The target is a bacterial protein of glycosyl transferase family 28, possibly a single domain of it. The site is a largely helical surface bordered by loops, and the binder is a 65-residue miniprotein with three helices.

Target sequence: MIFVTVGTQLAFDRLIEAVDVWAGNNPGETVFAQIGPGQYKPKNCTFADFVPPDKANELIRTADLIISHAGMGSILTALKYQKPILVLPRKASLGEHRNEHQLATAKWLGRKPGVFVADEANDIATILSSRSQLKSGDGISEYAQPAFTDRLKDCIDLA

Starting binder: MNERMKQVVKILKKKIKKIKDPKERKRKEKELKFPEELYDDIEEEEFPLDSQTTKIFIELVAAQL

The two are predicted to dock like this:
Amino acid sequence: MIFVTVGTQLAFDRLIEAVDVWAGNNPGETVFAQIGPGQYKPKNCTFADFVPPDKANELIRTADLIISHAGMGSILTALKYQKPILVLPRKASLGEHRNEHQLATAKWLGRKPGVFVADEANDIATILSSRSQLKSGDGISEYAQPAFTDRLKDCIDLA
Amino acid sequence: MNERMKQVVKILKKKIKKIKDPKERKRKEKELKFPEELYDDIEEEEFPLDSQTTKIFIELVAAQL
Repeated sequence: MIFVTVGTQLAFDRLIEAVDVWAGNNPGETVFAQIGPGQYKPKNCTFADFVPPDKANELIRTADLIISHAGMGSILTALKYQKPILVLPRKASLGEHRNEHQLATAKWLGRKPGVFVADEANDIATILSSRSQLKSGDGISEYAQPAFTDRLKDCIDLA
Repeated sequence: MNERMKQVVKILKKKIKKIKDPKERKRKEKELKFPEELYDDIEEEEFPLDSQTTKIFIELVAAQL
């Protein structure tokens, strides 16, 4: 099962349409999409406008692949559950976001194991044609030096 | 949540100020993304930060140093 999310507050029809077209050409794949306030209603995916946070978290935990806008929440949650995630960044130049933070997020995190980036919507089908190569990373400890991160963890003391 | 991120930002900014090479310090100040700049992309409604995702975020930011 592939979970697709655009978040809950901003439309992202460019992503949903690209995934929907791909799903139509791949009927053996099970796709569920959270489309937010989007106006494009997929024909080849099951979908909901809004998924409660606990359910969205469970969908990431059980999915085989996440396809998402380049939001930090989606990426961090996929990394938490060691799930591969393919992101398409929103573009402020297309009116999809107030700023270009998602492009910066994708540039920063696209080099991390398990995080894959489509630069354009048309890249999604190409990347998914090699779906077996979309693998998660090995875990958290690969990202930072332990001594520094241990001090940071102690300072914020996760409650 | 914002208080945890504010503390992390404070620690990271302090570490950057201790970089001895002025050219490297200035580059890090311009190129690093801090939680306060990226936090607008984390929606509490979609995927609220929990203890595990906060830990991952801190480790990713710290790895830039």

Every structure and binding effect described here is computed, not measured. Each step alters the parent, the best design up to that point.

## Step 1: F47Q, E59R

Binder loop residue F47 rests on target A56, I60, G73, S74 and T77, while E59, in helix 3, forms a salt bridge with target K153. The F47Q/E59R variant is predicted to bind more weakly than the parent. It has no reliable pose; losing the ring or placing a positive charge near K153 could be responsible.

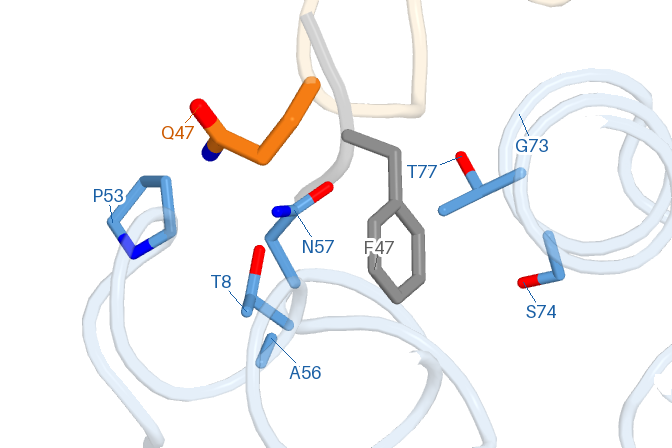
F47Q overlaid on the parent's pose near target A56, G73, S74 and T77, with the old side chain gray, the new one orange and target residues blue. The close-ups each come from a single predicted structure, whose polar contacts are dashed; the description keeps to bonds found in a majority of the models.

## Step 2: R4Q, T54V

R4, in helix 1, grazes target I156, L158 and A159; T54, in helix 3, has no lasting contact. Compared with the parent, R4Q/T54V shows a loss of predicted affinity. Its placement is uncertain, and such marginal contacts do not explain the loss.

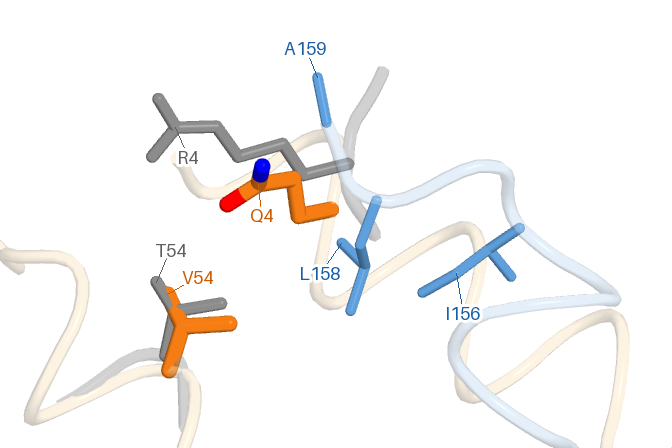
R4Q and T54V, with target I156, L158 and A159.

## Step 3: E59F, L60A

Besides pairing with target K153, E59 touches I140 and T149. Its neighbor L60 lies against target W108, L109, K112 and Y143. Modelled binding of E59F/L60A is weaker than the parent's. F59 loses the salt bridge and A60 reaches only W108, so the short alanine may leave a hydrophobic patch underfilled.

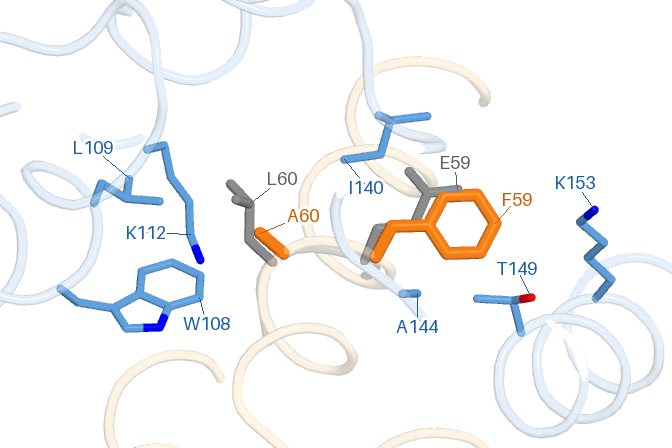
E59F and L60A, with target W108, L109, I140 and K153.

## Step 4: L49W, S51E

Loop residue L49 brushes target L76, and S51, in helix 3, has no steady partner. With L49W and S51E, the binder is expected to be a looser partner. W49 packs against target M72 and L76, and F47 gains N57, while E51 remains unengaged. The added contacts do not account for the result.

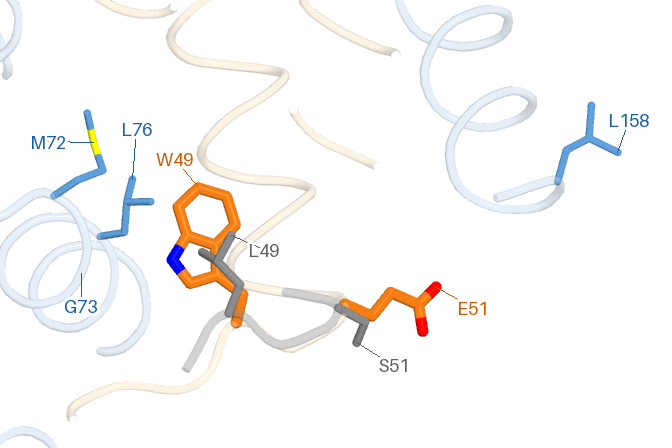
L49W and S51E, with target M72, G73 and L76.

## Step 5: E31F, D41E

In helix 2, E31 makes no lasting contact and D41 only skims target H101. The E31F/D41E variant is predicted to bind far more strongly and becomes the parent. F31 packs against target W108, and E41 hydrogen-bonds to N99 and H101. Binder F34 and E37 also gain contacts around H101, although L65 leaves target F148. An aromatic partner for the tryptophan and the longer reach of glutamate plausibly anchor helix 2, but their shares cannot be separated.

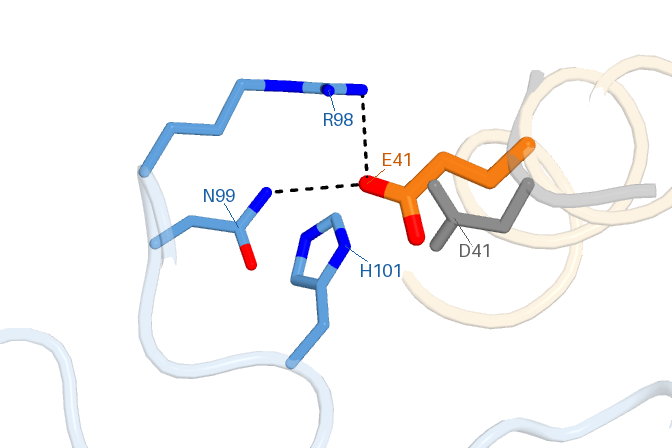
D41E, with target R98, N99 and H101.

## Step 6: K15A, E41P, I58N

K15, in helix 1, hydrogen-bonds to target Q145 and touches F148. E41 bonds to target N99 and H101, and I58, in helix 3, contacts L152 and I156. Relative to the parent, K15A/E41P/I58N shows a large loss of computed affinity. No dependable pose emerges. Proline removes E41's bonds and may distort the helix, while asparagine probably suits the nonpolar patch poorly.

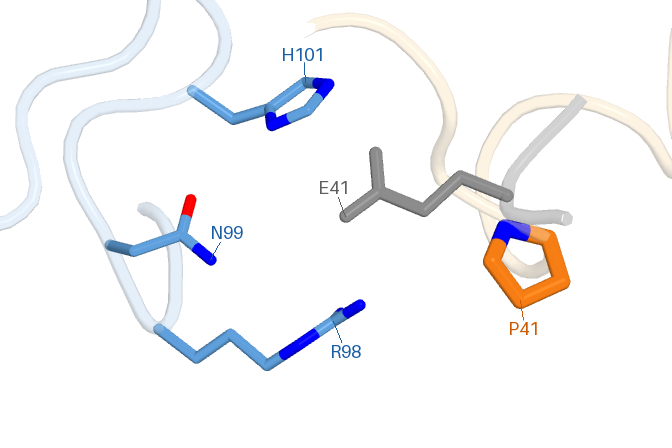
E41P, with target R98, N99 and H101.

## Step 7: E46L, I58D

E46, in helix 2, hydrogen-bonds to target T5 and Q34, and I58 sits against L152 and I156. Predicted binding of E46L/I58D is much weaker than the parent's. The pose is again unresolved. Both substitutions appear mismatched, putting a hydrocarbon among polar partners and a charge among hydrocarbons.

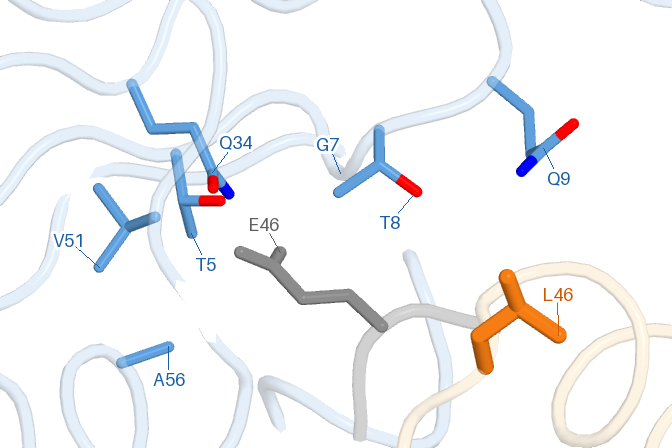
E46L, with target T5, G7, Q34 and A56.

## Step 8: I11L, F47V

I11, in helix 1, lightly touches target F148, L152 and C155, while F47 spans the surface from A56 to T77. I11L and F47V together make the binder a much looser partner in the model. L11 remains marginal, and V47 retains only target T77. Valine is probably too small to replace the ring, though it is not tested alone.

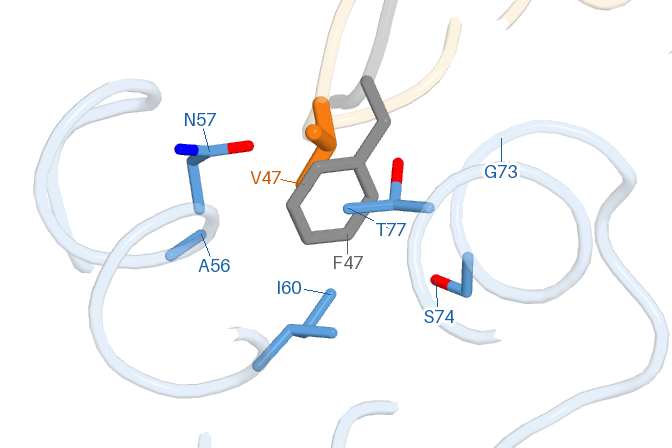
F47V, with target A56, I60, G73, S74 and T77.

## Step 9: L12K, L38I

L12, in helix 1, contacts target F148; L38, in helix 2, contacts H101. The L12K/L38I variant is predicted to bind far more weakly than the parent. K12 finds no stable partner, I38 shifts to target M72 and T105, and binder E37 loses its bond to H101. Charge replacing a hydrophobic contact, or β-branching that disturbs helix 2, may explain this.

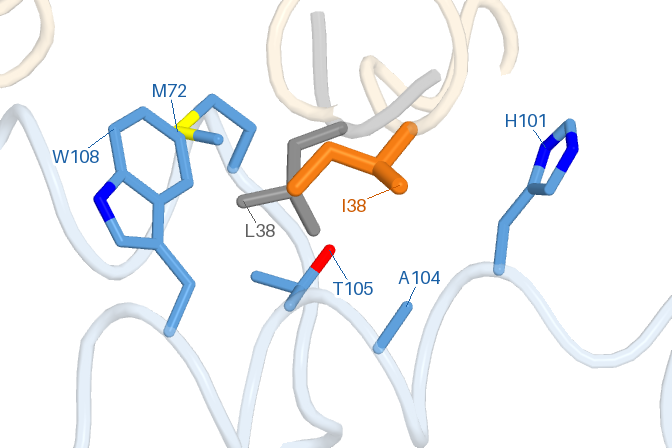
L38I, with target M72, H101 and T105.

## Step 10: R4V, L38H

In this parent, R4 touches target I156 and A159 and bonds to the I156 backbone; L38 lies against H101. In comparison, R4V/L38H shows a steep drop in predicted affinity. V4 keeps only its packing on I156. H38 hydrogen-bonds to target H101, but binder F34 and E37 lose their hold on it, suggesting that the new bond displaces a better arrangement.

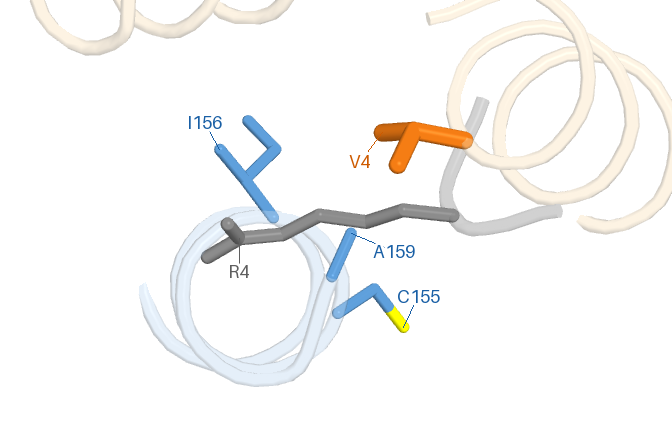
R4V, with target C155, I156 and A159.

## Step 11: I42L, F57L

I42, in helix 2, and F57, in helix 3, both touch target M72, with F57 also reaching L76 and W108. Computed binding of I42L/F57L is far weaker than the parent's. L42 keeps M72, but L57 holds only L76, and binder F34 and E37 again lose their H101 contacts. The ring may be needed to bridge this hydrophobic surface.

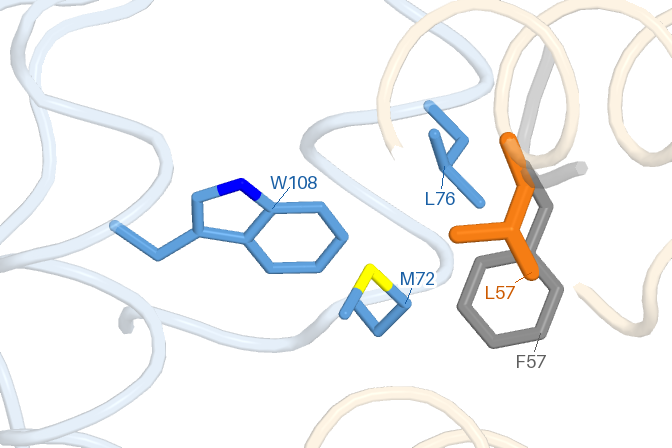
F57L, with target M72, L76 and W108.

## Step 12: E46Q, A62M

E46 bonds to target T5 and Q34, and A62, in helix 3, abuts F148. Given E46Q and A62M, the binder is expected to hold the target less tightly. The pose shifts: Q46 keeps Q34 but trades T5 for the V51 backbone, while M62 and binder L12 both lose F148. Methionine may be too bulky here, or the lost charge may matter.

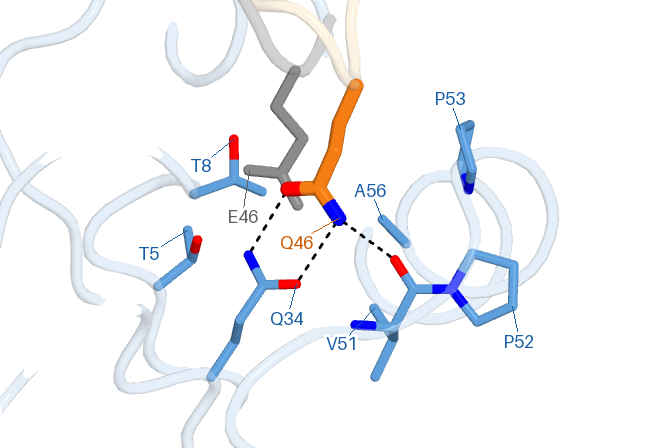
E46Q, with target T5, T8, Q34 and V51.

## Step 13: I56V, E59Q

In helix 3, I56 contacts target L76, L79 and K80, and E59 now rests on Y143. The I56V/E59Q variant has weaker predicted binding than the parent. V56 keeps L76 and gains I140 but loses L79 and K80, while Q59 makes only glancing contacts. The shorter valine probably fills its site less well.

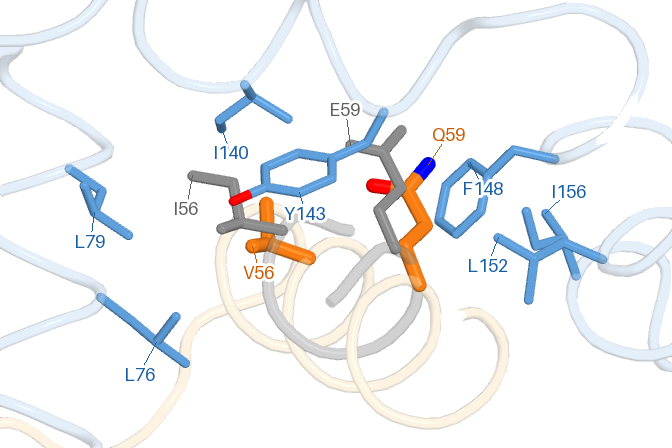
I56V and E59Q, with target L76, L79, I140 and Y143.

## Step 14: E41Y, K55F, A63M

E41 bonds to target N99 and H101; in helix 3, K55 touches I156 and A63 touches Y143. Against the parent, E41Y/K55F/A63M shows a large loss of modelled affinity. It cannot be placed reliably. Crowding by the larger side chains and removal of the carboxylate are both plausible causes.

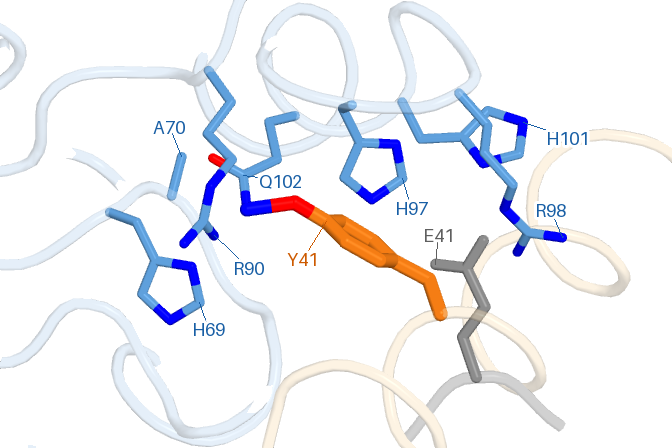
E41Y, with target H97, R98 and H101.

## Step 15: F34Y, A63K

F34, in helix 2, lies across target H101, A104, T105 and W108, and A63 meets Y143. Predicted binding of F34Y/A63K is much weaker than the parent's. Y34 adds hydrogen bonds to target T105 and the H101 backbone, whereas K63 leaves Y143 and merely skims E142 and A144. Position 63 may lack room for a long side chain.

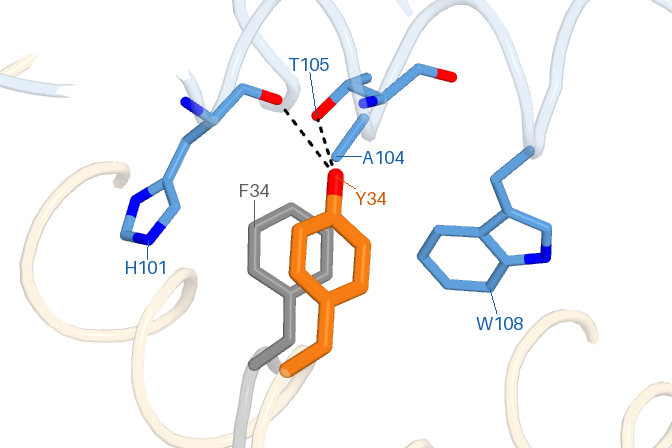
F34Y, with target H101, A104, T105 and W108.

## Step 16: R4Y, F34Y

R4 bonds to the backbone of target I156, and F34 packs between H101 and W108. R4Y and F34Y together give a looser partner in the prediction. Y4 only packs against I156, Y34 repeats its hydrogen bonds, and binder K15 approaches the like-charged target R151. The hydroxyl's bonds may not repay the cost of shedding water. The milder loss than in step 15 hints that A63K contributes there.

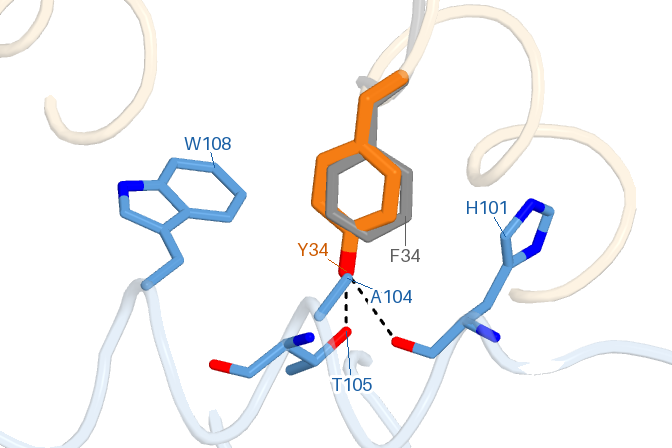
F34Y beside target H101, A104, T105 and W108.

## Step 17: V8A, K15W, E59S

In helix 1, V8 touches target L152, and K15 engages Q145 and F148; E59 rests on Y143. The V8A/K15W/E59S variant is predicted to bind more strongly and becomes the parent. Neither A8 nor W15 has a steady contact, and S59 only grazes target A144. The contacts do not explain the gain, but the old side chains appear collectively dispensable.

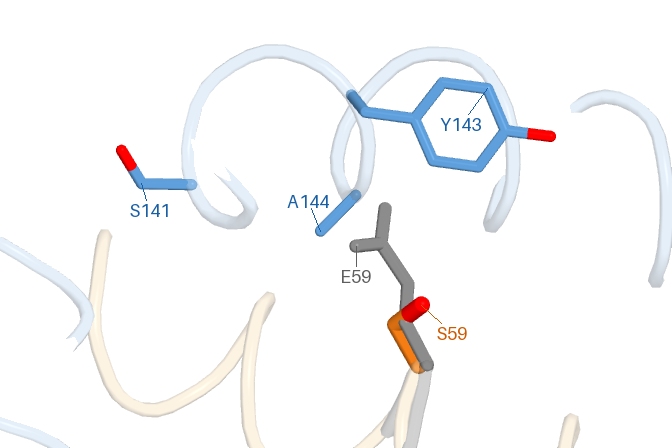
E59S, with target S141, Y143 and A144.

## Step 18: R4P, W15R

Neither R4 nor W15 has a lasting target contact in this parent. Compared with it, R4P/W15R shows a gain in predicted affinity and is kept. P4 touches target A159, and R15 sits near R151, a like-charge pairing unlikely to help. Farther away, binder E44 gains a salt bridge with target R98, E45 bonds to T8, and E46 trades T5 and Q34 for H69 and S74. The benefit may therefore be indirect, through a reseating of helix 2.

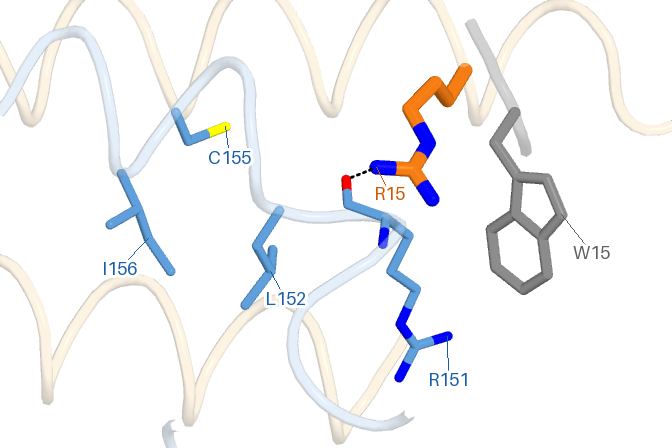
W15R, with target R151, L152, C155 and I156.

## What the predictions favor

The best design comes from step 18 and differs from the start by R4P, V8A, K15R, E31F, D41E and E59S. Its interface is modelled with confidence, and its predicted binding is far stronger than the starting binder's.

Final binder: MNEPMKQAVKILKKRIKKIKDPKERKRKEKFLKFPEELYDEIEEEEFPLDSQTTKIFISLVAAQL

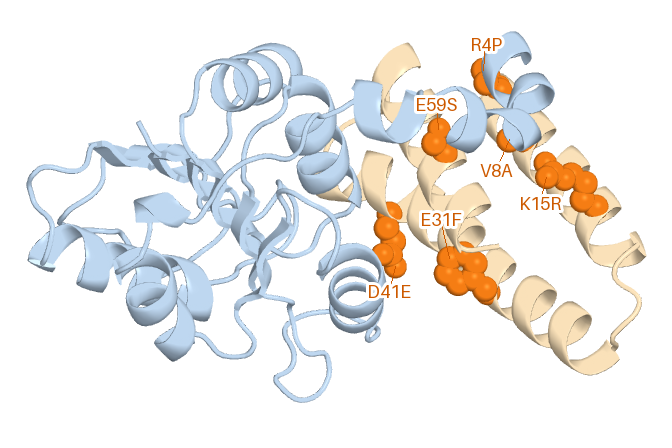
The final complex, with the target pale blue, the binder pale orange and side chains that differ from the start as orange spheres.

The predictions favor hydrophobic coverage of target M72, L76 and W108 and their neighbors. Phenylalanines at binder positions 31, 34 and 57 converge on W108, supported by L38, I42, I56 and L60. F47 covers target P53 and G73, and I58 meets L152. The adjoining polar surface favors glutamates: binder E37 and E41 at target H101, E41 also at N99, E44 at R98, E45 at H97, and E46 at H69 and S74. Helix 1 touches the target lightly and accepts several changes.

Because substitutions are always tested together, the cautions are inferences. The predictions disfavor shrinking binder positions 47, 56, 57 and 60, making 58 polar, enlarging 62 or 63, adding a hydroxyl to F34, and replacing L38, E41 or E46. A new hydrogen bond alone is no assurance of stronger predicted binding.